A lysine, set on a strand within a site rich in glutamates, marked the binding surface of the target, a NUDIX domain-containing protein from Acinetobacter. Nanobody variants were compared against it, each step making one change to the parent, the best design so far. None was made or assayed, so all structures and binding outcomes here are predictions.

Target sequence: MSKLKISTPIVGVGVMVIDCENRVLLGHRIKTGETPTWCFAGGKIEAHESLAVSASRELFEETNLKIDHSQLKPFVVMLNHESPRVNITTGLFVQFTSDDIKQHLKVTEPHIFESWKWFSLDELPVNLFAETEVMLQFWKKQKINPNFSVYPITL

Starting nanobody: EVQLVESGGGLVQPGGSLRLSCAASGFTFGLRSMSWVRQAPGKGLEWIGRISYLSITDYNPSLKSLVTISRDNSKNTLYLQMNSLRAEDTATYYCAREASRFYDLDFWGQGTTVTVSS

Residues are numbered sequentially along each chain, not by an antibody scheme, which makes that target lysine Lys44.

## Step 1: R101Q

Predicted affinity for the target after R101Q fell sharply. In CDR3, Arg101 had formed a salt bridge with target Glu62, hydrogen-bonded to the Phe40 backbone and rested against Gly42, despite the nearby positive charge of target Arg29. Neutral glutamine cannot form a salt bridge, which may explain why the variant had no reliable placement.

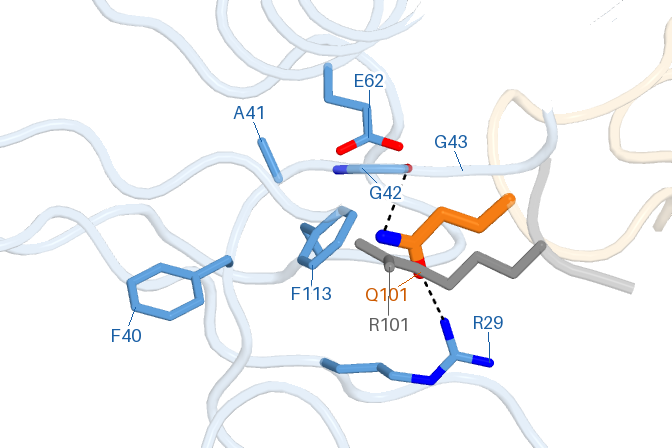
R101Q, with the old side chain gray, the new one orange and target residues, including Arg29, Phe40 and Glu62, blue. These views use one predicted model apiece and draw its polar contacts as dashes; the text goes by what most predictions agree on, which may be fewer bonds.

## Step 2: L54H

Bearing L54H, the binder was predicted to bind more strongly. Leu54 in CDR2 had only grazed target Ala47, His48 and Glu49. Histidine hydrogen-bonded to the Ala47 backbone, something a leucine side chain cannot do, and that probably accounted for the gain. This variant became the parent.

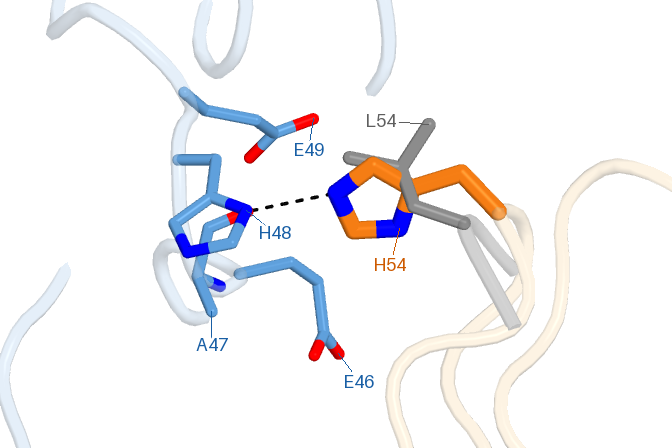
L54H beside target Ala47, His48 and Glu49.

## Step 3: I56S

Once I56S was introduced, the target had a far looser predicted partner. Ile56 in CDR2 had lain against target Ala47 and His48. Small, polar serine presumably offered that loop too little surface, and no dependable binding mode emerged. Isoleucine stayed.

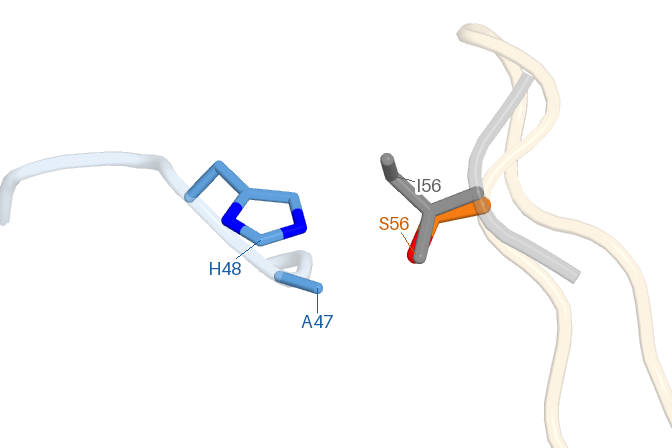
I56S near target Ala47 and His48.

## Step 4: T28Y

With T28Y, the modelled complex seemed more tightly bound. Thr28 in CDR1 had made no lasting contact, whereas tyrosine lay against target Phe60, Glu61 and Thr108 and hydrogen-bonded to Asn64. A large ring with a polar tip apparently reached surface that threonine could not. The change was carried forward with L54H.

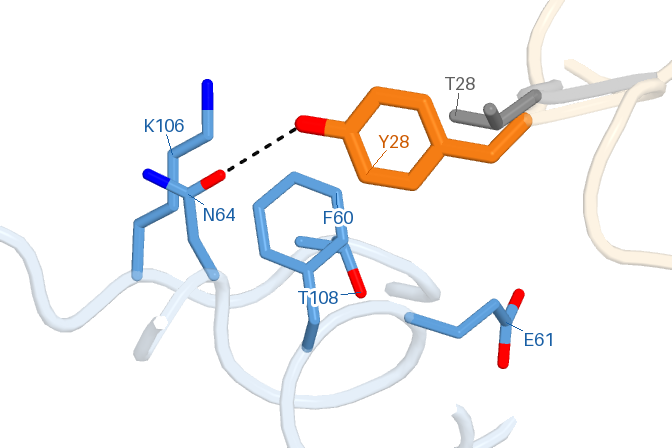
T28Y with target Phe60, Glu61, Asn64 and Thr108.

## Step 5: R97K

Computed binding after R97K deteriorated greatly. Lysine kept the salt bridge from this CDR3 position to target Glu109, but other contacts shifted. Binder Ser100 lost its hydrogen bond to target Glu58, and binder Tyr103 lost its hold on target Pro9 and Ile10. Binder Arg32 paired with Glu58 but also approached the positive target Arg57. Charge alone seemed insufficient, and arginine was retained.

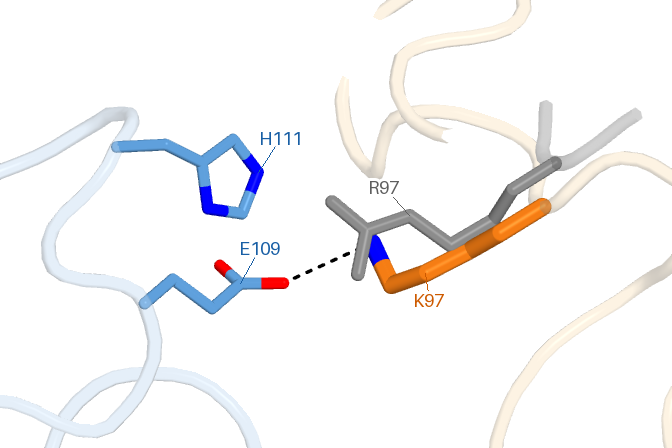
R97K near target Glu109 and His111.

## Step 6: R32K

Predicted affinity after R32K was much reduced. Like Arg32 in CDR1, lysine lay against target Glu61 and formed salt bridges with Glu61 and Glu109. However, binder Tyr28 parted from Glu61, and binder Ser100 lost hydrogen bonds to target Gly42 and Glu62, although framework Trp47 gained contact with target Leu4. Arginine's broad, flat guanidinium group may have held the binder's loops in a better position. It stayed.

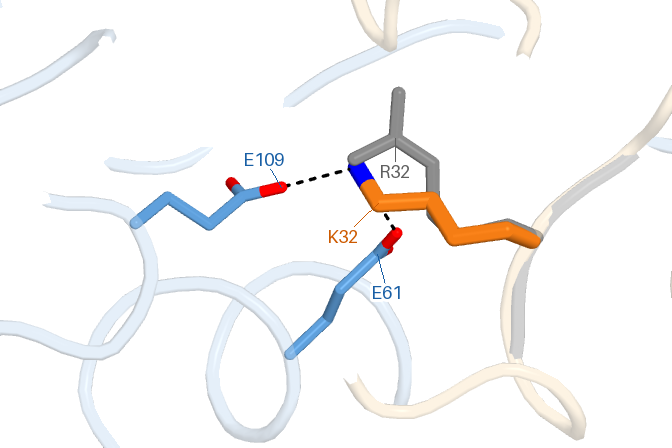
R32K beside target Glu61 and Glu109.

## Step 7: R50L

Bearing R50L, the binder was expected to bind far less strongly. Arg50 in CDR2 had formed a salt bridge with target Glu46, and the leucine variant could not be placed with confidence. A short hydrocarbon side chain probably deprived that carboxylate of a needed partner. The parent stood.

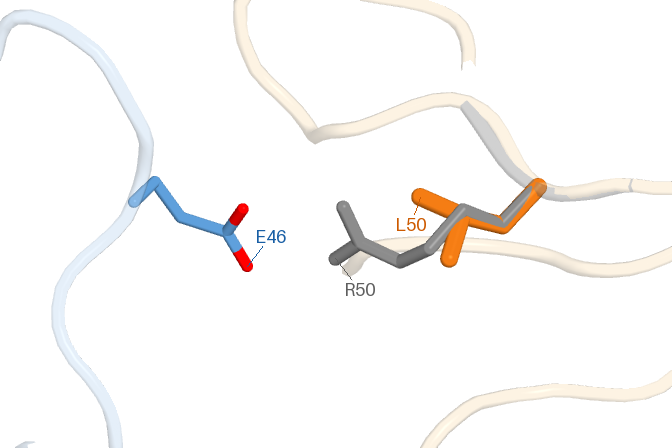
R50L, overlaid on the parent's pose, near target Glu46.

## Step 8: R101Y

With R101Y engineered in, the binder made a much looser predicted partner. Tyrosine settled against target Gly43 and Phe129, giving up arginine's contacts with Phe40, Gly42 and Glu62. Binder Tyr103 also lost target Pro9 and Ile10. Together with R101Q, this suggested that neither polarity nor aromatic bulk could replace the charge pairing with Glu62. Arg101 remained.

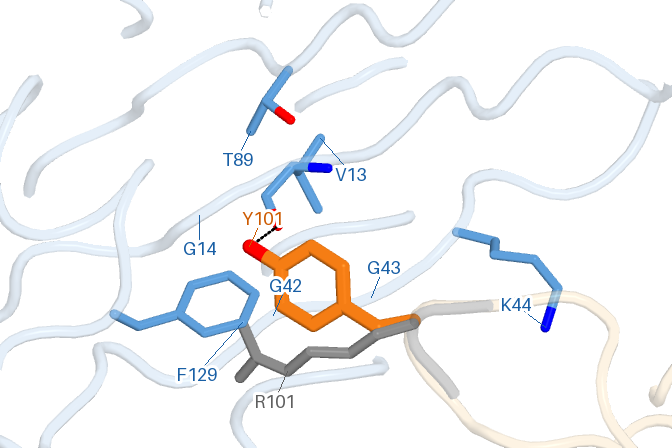
R101Y among target Gly42, Gly43, Lys44 and Phe129.

## Step 9: R32A

With R32A, the modelled complex seemed far more loosely bound. Alanine has neither the length nor the charge with which binder Arg32 had engaged target Glu61 and Glu109, a likely reason that no convincing arrangement was found. The change was dropped.

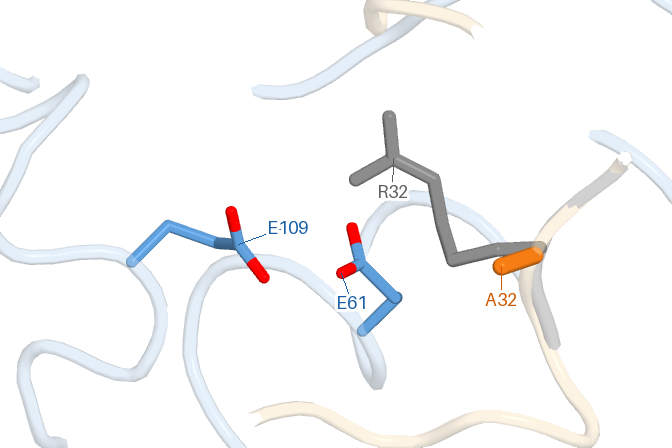
R32A, overlaid on the parent's pose, with target Glu61 and Glu109.

## Step 10: Y103D

Predicted binding after Y103D deteriorated severely. Tyr103 in CDR3 had rested against target Thr8, Ile10 and Lys44 and hydrogen-bonded to the Pro9 backbone. Aspartate instead formed salt bridges with target Lys3 and Arg85. Meanwhile, binder Glu98 lost its bridge to Lys44, and binder Ser100 lost hydrogen bonds to target Gly42 and Lys44. The new charge pairs apparently could not repay these losses, so tyrosine stayed.

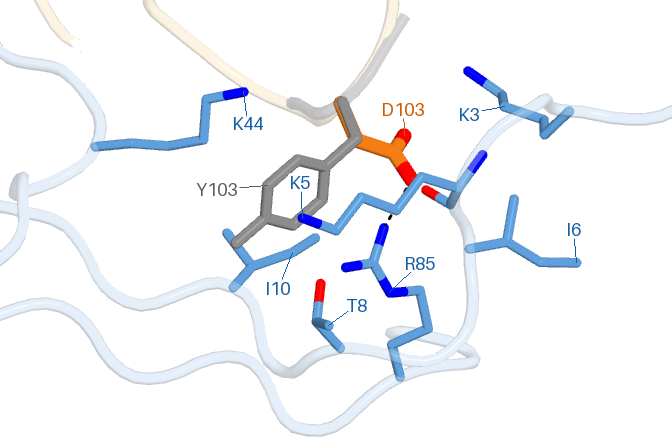
Y103D with target Lys3, Thr8, Ile10, Lys44 and Arg85.

## Step 11: F102T

Computed affinity after F102T improved. Threonine preserved this CDR3 position's packing against target Ile10 and its backbone hydrogen bond to Lys44, so the aromatic ring appeared dispensable. The contacts did not explain the gain: binder Tyr103 even lost its hydrogen bond to target Pro9, and binder Asp104 its salt bridge to target Lys31. This variant became the parent.

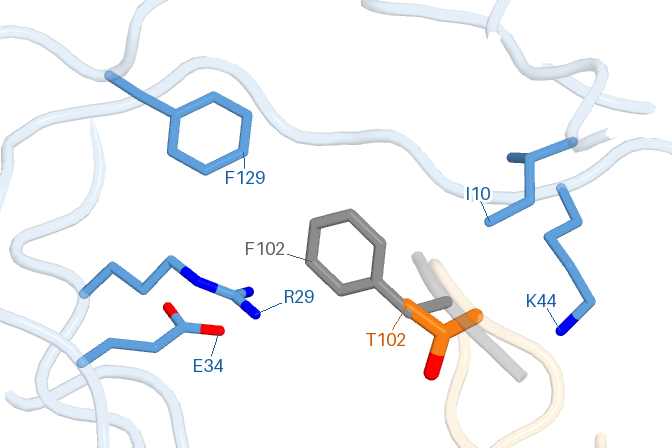
F102T near target Ile10, Lys44 and Phe129.

## Step 12: Y103R

Bearing Y103R, the binder was predicted to bind much less strongly. In the new parent, Tyr103 lay against target Lys5, Thr8 and Lys44. Arginine gave no trustworthy pose, perhaps because it removed the ring and brought positive charge toward those lysines. The parent was kept.

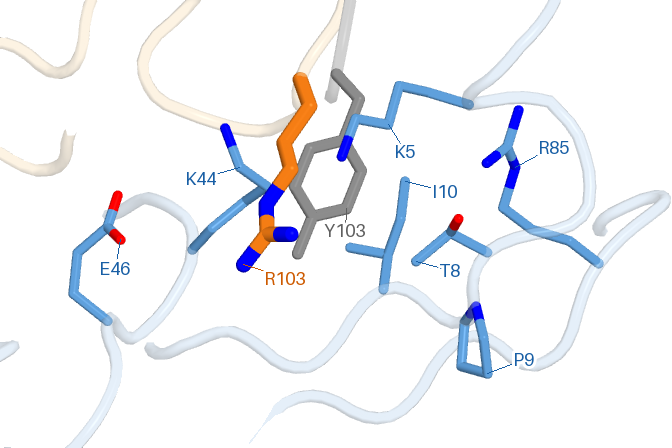
Y103R, overlaid on the parent's pose, near target Lys5, Thr8 and Lys44.

## Step 13: Y103D

When Y103D was built into the parent carrying Thr102, the target again had a far looser predicted partner. Aspartate traded tyrosine's packing for salt bridges with target Lys44 and Arg85, while binder Tyr28 lost target Thr108. Since either charge fared badly at position 103, the missing ring was the likelier common cause. Tyr103 remained.

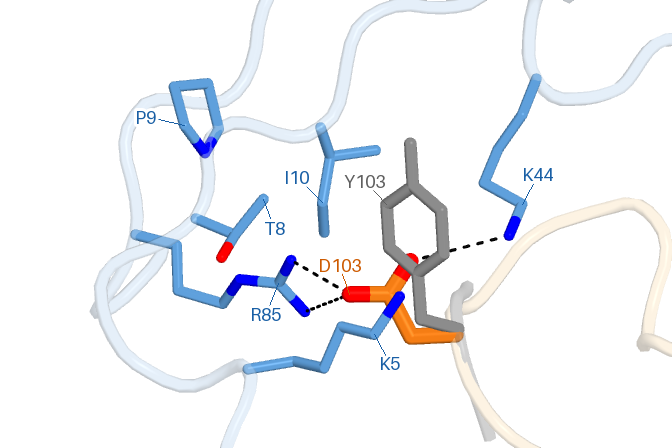
Y103D beside target Lys5, Thr8, Lys44 and Arg85.

## Step 14: E98D

With E98D, the modelled complex seemed more loosely bound. Glu98 in CDR3 had formed a salt bridge with target Lys44 despite lying near the negative target Glu46. Aspartate, one methylene shorter, made no persistent contact, which suggested that reach mattered. Binder Tyr103 gained packing and a hydrogen bond at target Pro9, but binder Trp47 and Ser100 lost target Lys5 and Glu62, respectively. Glutamate stayed.

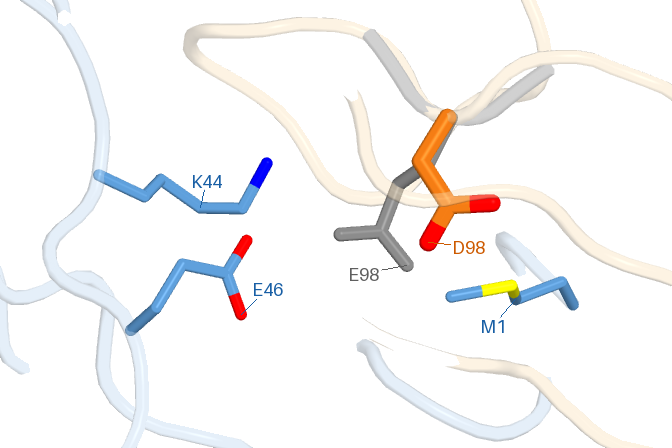
E98D with target Met1, Lys44 and Glu46.

## Step 15: E98Y

Predicted binding after E98Y deteriorated steeply, and the binder found no well-defined position. Tyrosine removed the like charge near target Glu46, but also the partner for Lys44, and added bulk. Together with E98D, this suggested a need for both glutamate's charge and its length. The parent stood.

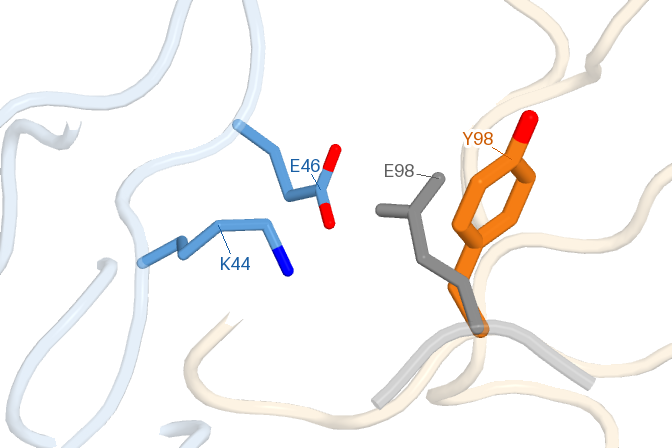
E98Y, overlaid on the parent's pose, near target Lys44 and Glu46.

## Step 16: R32A

Computed affinity after R32A, now made alongside Thr102, was again greatly reduced. This time the binder could be placed, but Ala32 merely brushed target Glu61, and the salt bridges to Glu61 and Glu109 were gone. That supported the earlier inference about length and charge, and Arg32 was retained.

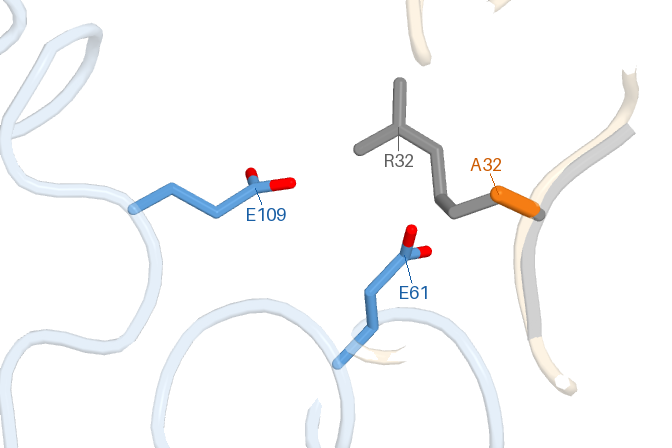
R32A beside target Glu61 and Glu109.

## What this target wants from a binder

The best design combined T28Y, L54H and F102T. Its predicted binding was far better than that of the starting nanobody, and its interface was modelled with confidence.

Final nanobody: EVQLVESGGGLVQPGGSLRLSCAASGFYFGLRSMSWVRQAPGKGLEWIGRISYHSITDYNPSLKSLVTISRDNSKNTLYLQMNSLRAEDTATYYCAREASRTYDLDFWGQGTTVTVSS

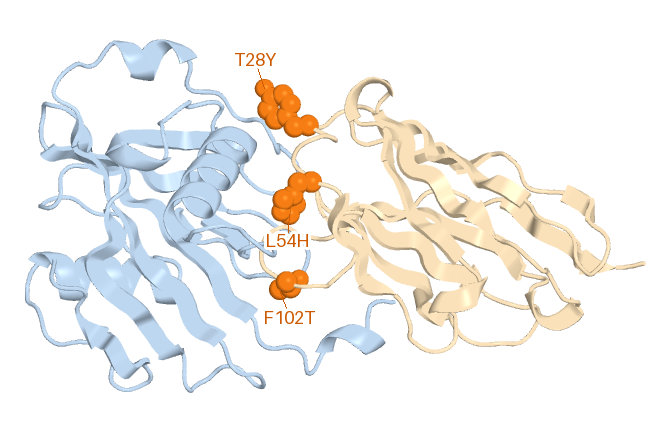
The final complex, with the target pale blue, the binder pale orange and side chains that differ from the start as orange spheres.

The predictions favored binder arginines facing the target's glutamates: Arg32 at Glu61 and Glu109, Arg50 at Glu46, Arg97 at Glu109 and Arg101 at Glu62. Around target Lys44, they favored a long acidic side chain at binder position 98 and tyrosine at 103, while the backbone of binder residues 99, 100 and 102 supplied hydrogen bonds. Elsewhere on the binder, they preferred a large, hydrogen-bonding ring at 28, histidine at 54 and threonine over phenylalanine at 102. Isoleucine was favored over serine at 56, although it was not among the final design's contacts.

The predictions argued against removing those arginines, and even against lysine at 32 or 97. They also disfavored shortening Glu98, replacing it with tyrosine, or putting either charge at 103. Keeping or adding a salt bridge did not secure predicted binding when the contacts around it gave way.